Side-chain replacements in a minibinder against deoxyribose-phosphate aldolase

The target is deoxyribose-phosphate aldolase from Thermococcus kodakarensis.

Target sequence: MNKREIARYIDQTNLKPYATKEDIIKLCDEAIEYGFYAVCVNPYRVKLAKDYLREKNADVKVASVIGFPLGATPTEVKVFEAKRALEDGADELDMVINIGALKDKDYEYVKNDIAEVVKVAHERGAKVKVIIETCYLTEEEKVKACELAKEAGADFVKTSTGFGTGGATVEDVRLMRKVVGPEMGVKAAGGIRTYEQALEMIEAGANRIGTSSGVKIVEGAPDE

Starting binder sequence: RNSFFSSGSGDLSEEERRVLAAAIAQMLAINGMSVEEYYAKFQKAENGEFPEGSHEKEQFENGVNNVRDFEDVDEEQFKSVLEQLYRAQ

Folding the sequences together gives this model.
Amino acid sequence: MNKREIARYIDQTNLKPYATKEDIIKLCDEAIEYGFYAVCVNPYRVKLAKDYLREKNADVKVASVIGFPLGATPTEVKVFEAKRALEDGADELDMVINIGALKDKDYEYVKNDIAEVVKVAHERGAKVKVIIETCYLTEEEKVKACELAKEAGADFVKTSTGFGTGGATVEDVRLMRKVVGPEMGVKAAGGIRTYEQALEMIEAGANRIGTSSGVKIVEGAPDE
Amino acid sequence: RNSFFSSGSGDLSEEERRVLAAAIAQMLAINGMSVEEYYAKFQKAENGEFPEGSHEKEQFENGVNNVRDFEDVDEEQFKSVLEQLYRAQ
């Protein structure tokens, strides 16, 4: 896979709580230079990123995290956060499931939590990626979380927040792709630093990569 | 502009070490894991006690990368600060 091709898989990410305006502008400049699909930022930074990318007339999407990283907020709060990020120009939302509710086997709650975010996003033509945080889940729970995300109408399932003690794995990407089928998106995130790692995740079934190392990944790709 | 840390290998300043230690501690707190527990897992990985190519190895190593990428540090810098944090217990 050449540099241009792999760059279009990348959500170039900065979710540091201390990220400055200058850090977000640098992130956007990297996305423009390398041809990344999107930047991924905290909700507070969505408007800055979107306004800057519009000013540059750039074909780069803005993704915002929602209920991040814990997923343990009431649905109404996630919906309010989502609405505000959408108003500020977010093209995609990366929301975290309520992991505790999943472990309680309250599947109706988990599904409805996702569906309410999906509803407000789809009304604005935006996509929703659902973070399941695989490092906290058993295989059965990974399967169930992916099924619920699909039933709720989400656009992607996503492995990890990048704040867990475990990151993306080829095995988990394969499992998630198997559960959601060939049509729904699968995003691998968490610890992906090299071209070889990114390529392995894509071969396993990921069609989006979340990483802060997008520059390194592209620079490791063939020129072709 | 630039990351807070110097890119690549090299000794960390006292402030850089404090910031990295805080980041490790924050990640552990979010995950409900003690420094002792995490250090034991890190040593297990470093000693080759996870099967090569296994899910468990990849998951843990990419979790280490979460913190390394968050703070823009290499493996030696991360290990040095983690050992410091462990000894301070």

All structures and binding effects described here are predicted by computation, and none is measured in a laboratory.

Step 1 is E71F, in the binder's third helix, and its predicted binding outlook is negative. Glu71 hydrogen bonds to the target's Tyr18, which a phenylalanine side chain cannot do. The variant has no reliable modelled placement on the target, however, so the cause stays open. The starting design remains the reference, meaning the best design so far.

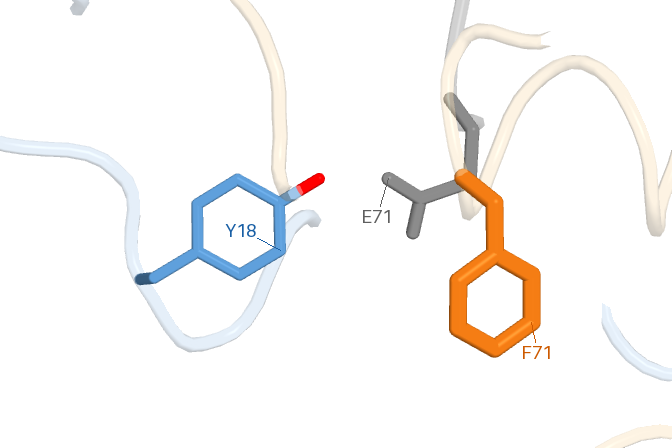
E71F beside the target's Tyr18, with the old side chain in gray, the new one in orange and the target in blue. Here and below, any dashes link polar atoms that lie close in one sampled model; a bond that most other predictions lack is treated as absent in the text.

Step 2 looks at F60Y, also in the third helix, and the predicted call is reduced binding. Either ring only grazes the target's Thr165. Elsewhere, binder Asn66 gains a hydrogen bond to the backbone of target Gly162, while binder Glu71 loses its bond to Tyr18. The local contacts do not explain the drop, and Phe60 stays.

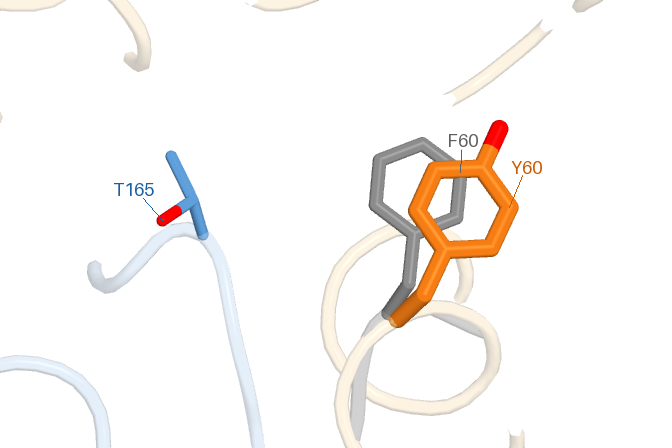
F60Y near the target's Thr165.

Following I30F and F70M in step 3, the binder is expected to bind more weakly. In the first helix, Phe30 rests against the target's Leu70. Binder Met70 keeps contact with target Lys16 and Phe163 and adds a backbone hydrogen bond to Tyr18, but gives up the ring's packing against Pro17 and Tyr18. Binder Asn31 also loses its bonds to the backbone of target Phe163 and Thr165, which may contribute. Neither replacement can be blamed alone, and the pair is dropped.

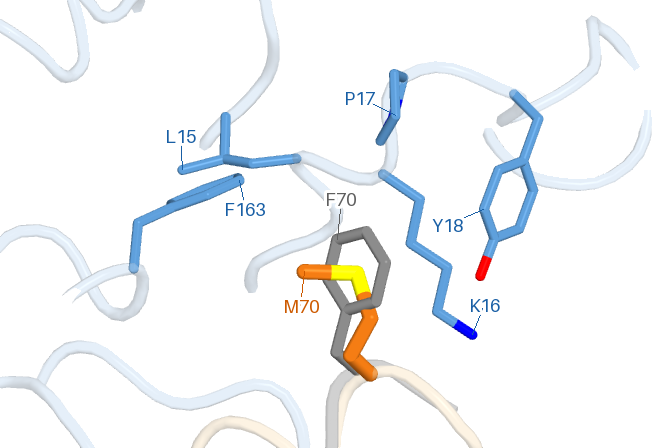
F70M with the target's Lys16, Pro17, Tyr18 and Phe163.

Step 4 combines V67Y, R68L and E71Y in the third helix and is predicted to enhance affinity greatly over the reference. Val67 has no lasting target contact, whereas Tyr67 reaches a target loop, hydrogen bonding to the backbone of Phe163, Gly164 and Thr165. Leu68 lies against the target's Arg193, where the old arginine put positive charge next to positive charge. Tyr71 gives up the bond to target Tyr18.

The new backbone bonds and the relief of repulsion are both plausible causes, though this step cannot separate them. All three replacements enter the new reference.

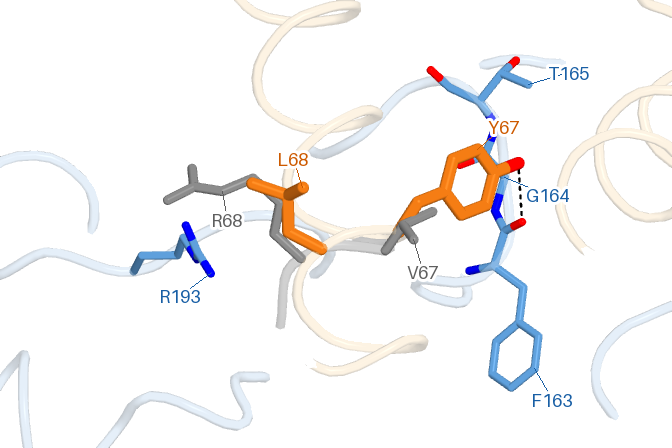
V67Y and R68L with the target's Phe163, Gly164, Thr165 and Arg193.

Step 5 is I30F alone, and the computed verdict is roughly neutral for binding. The larger side chain settles against the target's Leu70, which isoleucine only brushes. Small changes elsewhere go both ways, including loss of the hydrogen bond from binder Asn65 to target Arg193. The extra hydrophobic contact seems to bring no net benefit, so the reference keeps Ile30.

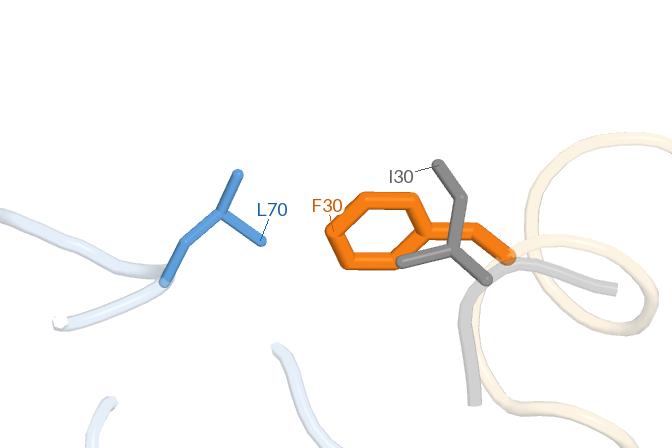
I30F beside the target's Leu70.

The bottom line on Y67L, step 6, is much poorer predicted binding. Leucine is shorter, has no hydroxyl and makes none of the tyrosine's bonds to the target backbone from Phe163 to Thr165. Nearby, binder Asn65 and Asn66 lose their bonds to target Gly191 and Gly164, respectively. This single replacement suggests that Tyr67 is an anchor that also steadies its neighbours, and it stays.

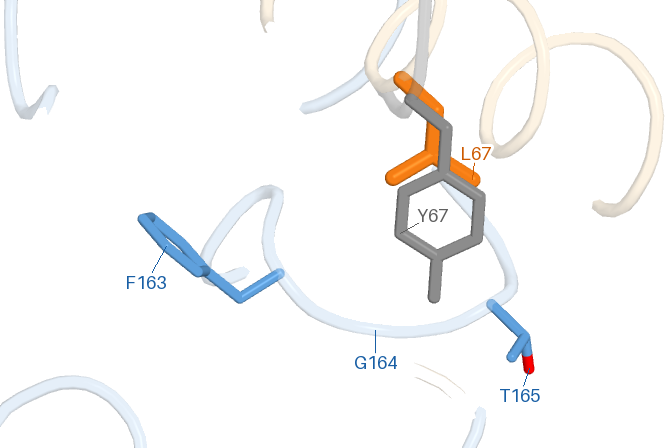
Y67L with the target's Phe163, Gly164 and Thr165.

For G63T, Y67W and D69Q in step 7, the predicted outlook is strongly negative. No dependable bound arrangement emerges, so only the old contacts offer clues. Binder Gly63 sits close to the target loop from Gly164 to Gly167, where threonine may not fit. Tryptophan lacks the hydroxyl of Tyr67, and glutamine cannot keep the salt bridge from Asp69 to target Arg193. The reference is unchanged.

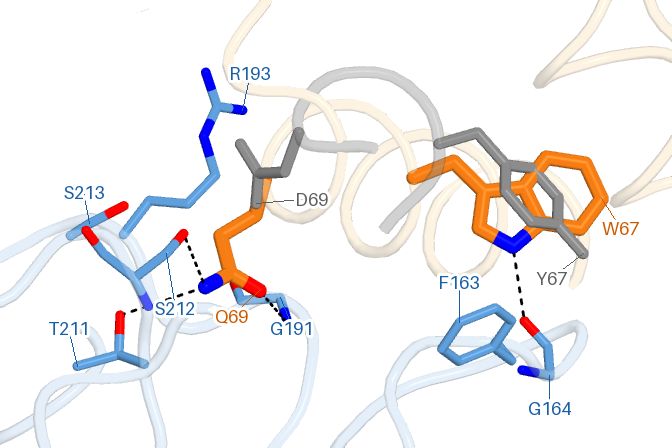
D69Q and Y67W with target residues including Phe163, Gly164, Arg193 and Ser212.

Step 8 looks at F60S and D72V, and the predicted call is sharply reduced binding. Asp72, in the loop after the third helix, forms a salt bridge with the target's Lys16, which uncharged valine only skims. Ser60 loses a marginal contact with target Thr165, and removing a large ring might also loosen the binder's own fold. Either could matter, and neither replacement is kept.

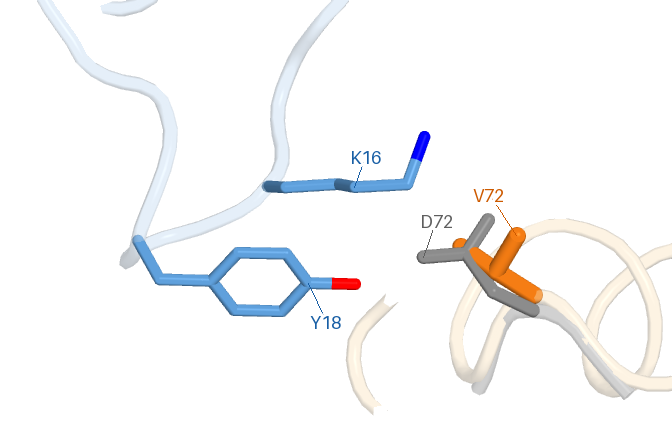
D72V near the target's Lys16 and Tyr18.

Following F70M alone in step 9, the binder is predicted to bind more strongly. Met70 retains the backbone hydrogen bond to target Tyr18 and the packing against Phe163, while letting go of Pro17. A flexible side chain may fit this spot more comfortably, although the contacts show no obvious gain. Unlike step 3, this variant has Ile30 and the step 4 replacements, so context may matter. It becomes the reference.

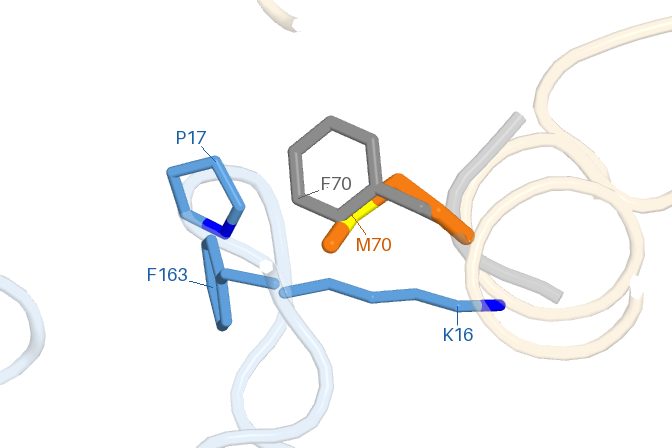
F70M with the target's Lys16, Pro17 and Phe163.

Step 10 brings N31I, Q59Y and D72E, and the computed verdict is strongly destabilizing for binding. Isoleucine cannot make the hydrogen bonds from Asn31 to target Tyr136 and the Phe163 backbone. Bulky Tyr59, in the third helix, loses the close fit against target Cys135, Gly166 and Thr169, along with a backbone bond to Gly167. Glu72 keeps the salt bridge to target Lys16. The binder shifts on the target, plausibly because of those lost bonds, and the set is dropped.

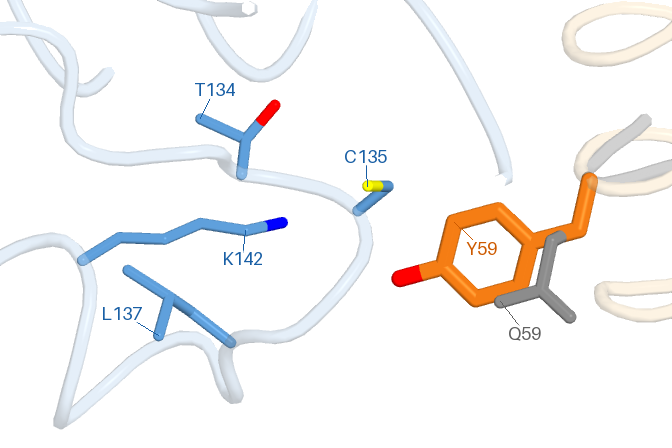
Q59Y near the target's Thr134, Cys135, Leu137 and Lys142, with the old binder laid onto the new pose.

For H55P, M70F and D74E in step 11, the bottom line is poorer predicted binding. Proline, early in the third helix, loses the hydrogen bond and packing that His55 makes with target Thr169. Phe70 touches target Pro17 and Tyr18 but reverses the favorable replacement of step 9, a reminder that more contact need not help. Binder position 74 has no stable target contact either way, and binder Asp72 loses its salt bridge. The reference stands.

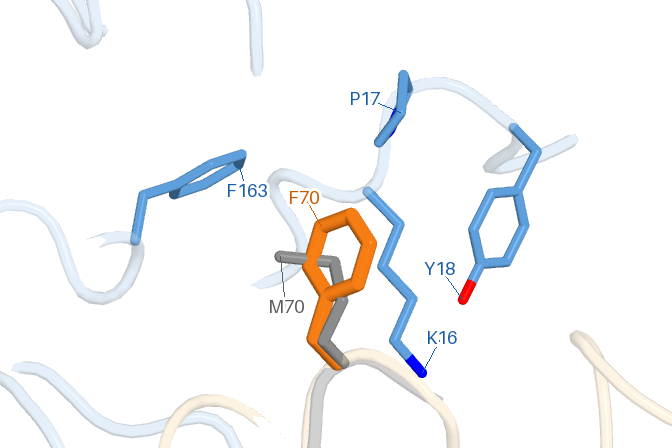
M70F with the target's Lys16, Pro17, Tyr18 and Phe163.

Step 12 is N62H, midway along the third helix, and its predicted outlook is negative. Histidine keeps the packing against target Gly167 and Gly191 and the bond to the Ala168 backbone, but misses the hydrogen bond to Gln197. Binder Asn65 and Tyr67 also lose bonds to target Arg193 and Thr165, respectively. The compact amide probably suits this space better than a ring, so Asn62 stays.

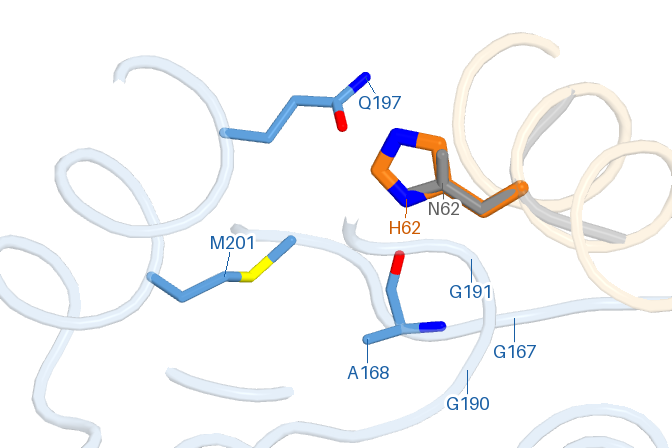
N62H with target residues including Gly167, Ala168, Gly191 and Gln197.

Step 13 looks at F4A, N31F and N62S, and the predicted call is greatly reduced binding. Ala4, in the binder's opening loop, loses the ring's contact with target Tyr18. Phe31 still lies against target Tyr136 but lacks the asparagine's hydrogen bonds. Ser62 bonds to the backbone of target Gly167 and Ala168, yet appears too short to reach Gln197. The blame cannot be divided among these losses, and nothing is carried forward.

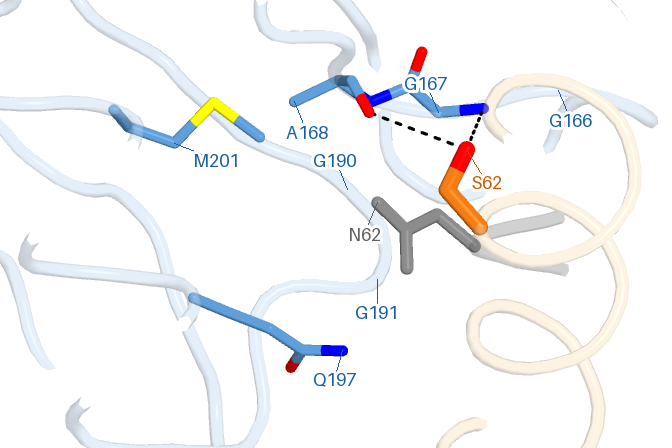
N62S with target residues including Gly167, Ala168 and Gln197.

Following E58Q and Y67V in step 14, the binder is expected to bind more weakly. Glu58, in the third helix, sits near the like charge of target Glu200, and glutamine turns that into a hydrogen bond. Val67, however, loses all of the tyrosine's contacts with the target loop. Given step 6, that loss probably outweighs any benefit at position 58, and the pair is dropped.

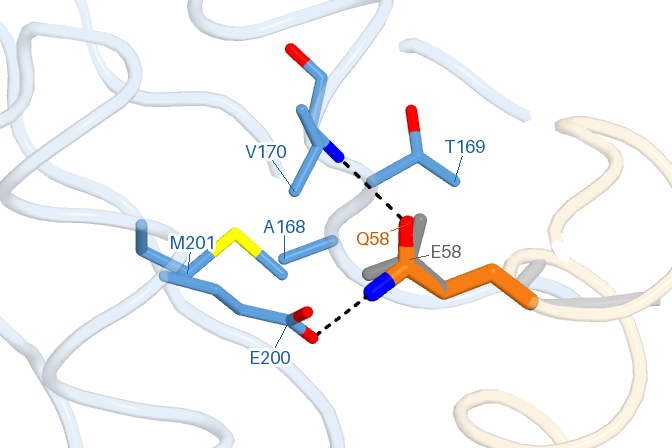
E58Q with target residues including Thr169, Val170 and Glu200.

Step 15 makes Y38S, L68M and D69E, with a computed verdict of strongly destabilizing for binding. Ser38, in the second helix, loses the tyrosine's packing against target Thr165, while Met68 still rests on target Arg193. The longer Glu69 trades the Arg193 salt bridge for hydrogen bonds to target Gly191 and Ser212. The binder shifts and its His55 loses the bond to target Thr169, so the new contacts may come at the expense of the overall fit. The reference holds.

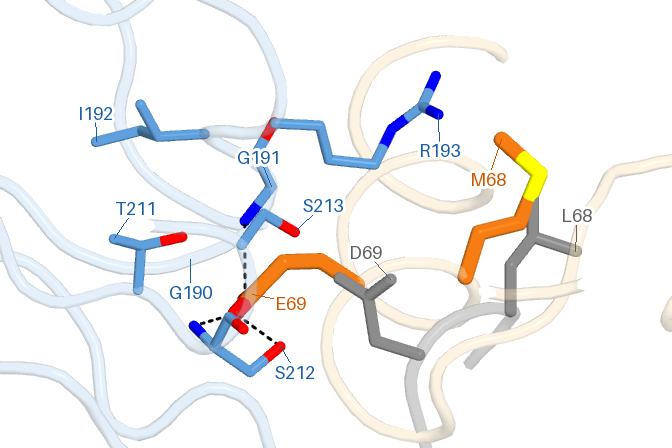
D69E and L68M with target residues including Gly191, Arg193, Thr211 and Ser212.

Step 16 pairs E58Q with Q59E and is predicted to enhance affinity slightly over the reference. Gln58 again swaps repulsion from target Glu200 for a hydrogen bond, this time with binder Tyr67 in place. Glu59 keeps the glutamine's packing and its backbone bond to target Gly167, but brings negative charge near target Asp172. That may limit the gain, though neither replacement is tested alone. Both enter the reference.

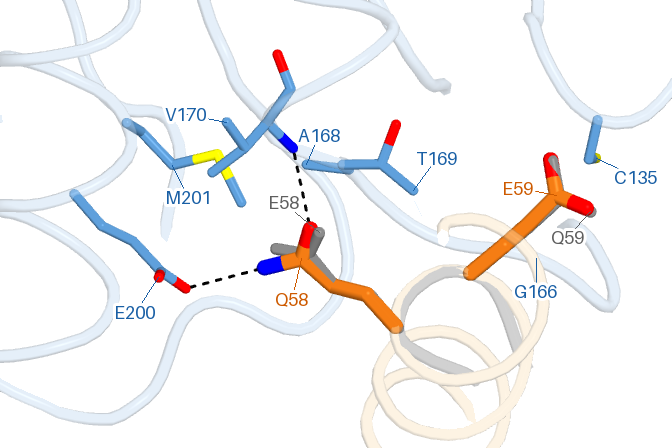
Q59E and E58Q with target residues including Cys135, Gly166, Thr169 and Glu200.

The bottom line on L68Y and M70L, step 17, is poorer predicted binding. Tyr68 still lies against target Arg193, and the binder's Leu70 keeps the contacts with target Tyr18 and Phe163. Binder Asp69 loses its backbone bond to target Lys16, while other bonds appear elsewhere. The contacts give no clear explanation, and Leu68 and Met70 stay.

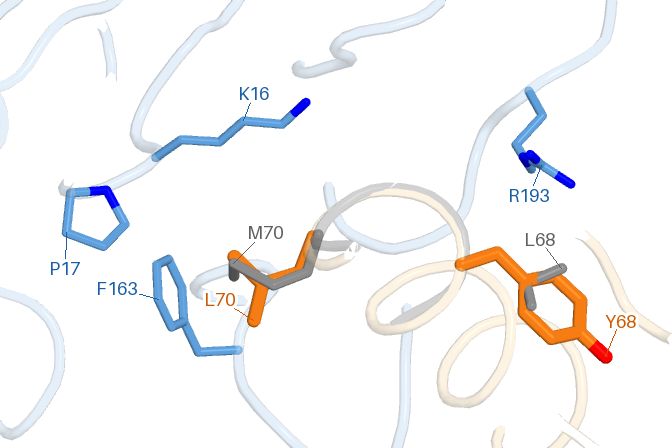
M70L and L68Y with the target's Lys16, Pro17, Phe163 and Arg193.

For Y71W in step 18, the predicted outlook is about neutral. Both rings make only glancing contact with the target's Tyr18, which suggests that this position lies at the rim of the interface, where a larger ring adds little. The reference keeps Tyr71.

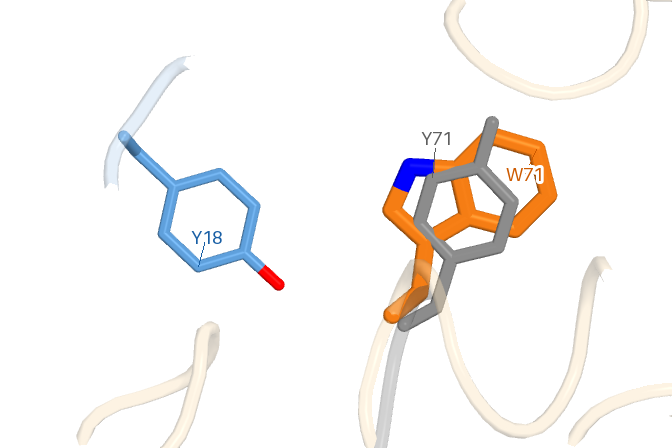
Y71W beside the target's Tyr18.

Step 19 looks at Q58Y, E59L and N66Q, and the predicted call is severely reduced binding. The variant cannot be placed reliably, so any explanation is tentative. In the reference, Asn66 fits against target Gly162 and Gly190 and bonds to the backbone of Gly164 and Gly191, a geometry that a longer amide could upset. The other replacements may disturb contacts around target Thr169 and Glu200. None is kept.

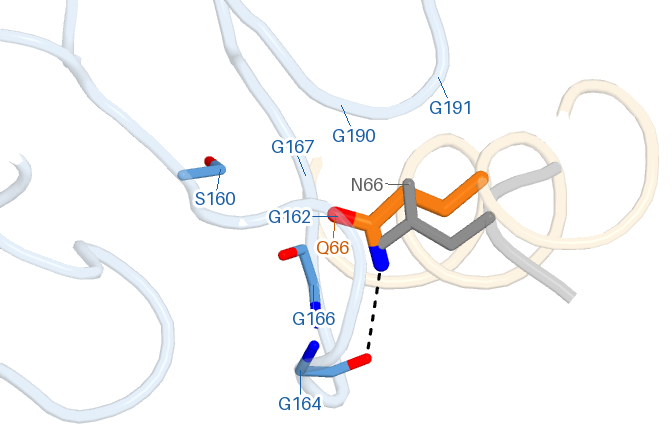
N66Q with target residues including Gly162, Gly164, Gly190 and Gly191.

The best design overall is the one from step 16, which carries E58Q, Q59E, V67Y, R68L, F70M and E71Y. It is predicted to bind far better than the start, and its interface is modelled with confidence.

Final binder sequence: RNSFFSSGSGDLSEEERRVLAAAIAQMLAINGMSVEEYYAKFQKAENGEFPEGSHEKQEFENGVNNYLDMYDVDEEQFKSVLEQLYRAQ

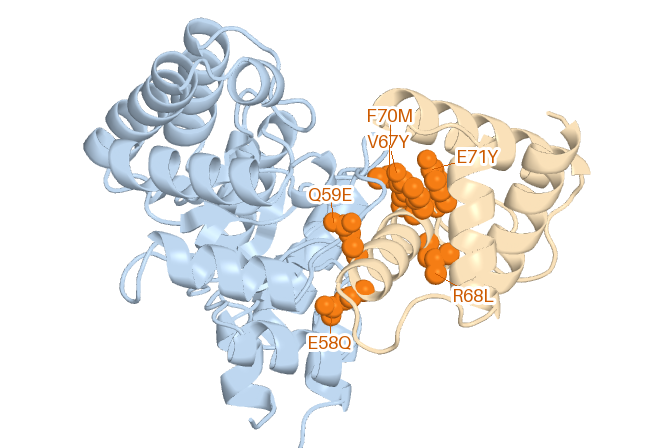
The whole final complex, with the target in pale blue, the binder in pale orange and the side chains that differ from the start as orange spheres.

For this target, the predictions favor a helix that offers hydrogen bonds to the backbone of its glycine-rich loops. The clearest case is tyrosine at binder position 67, which reaches target Phe163 through Thr165. Compact asparagines at binder positions 62, 65 and 66 extend that network, joined by Asn31 from the first helix. Of these asparagines, only Asn62 is tested alone.

Around that core, the predictions favor methionine at binder position 70, against target Phe163. On the evidence of combined replacements, they also favor leucine at 68 beside target Arg193 and glutamine at 58 beside target Glu200, each removing a like-charge pairing. The best design keeps salt bridges from its Asp69 and Asp72 to target Arg193 and Lys16, as well as its His55 against target Thr169 and its Tyr38 against target Thr165.

Extra bulk at binder positions 30 and 71 brings no predicted gain. The variants to avoid are those that remove Tyr67, exchange the loop-binding asparagines for larger or hydrophobic side chains, or give up the salt bridges, although much of that evidence comes from grouped replacements. The predictions also favor leaving the binder's Phe60 alone, even though it hardly meets the target.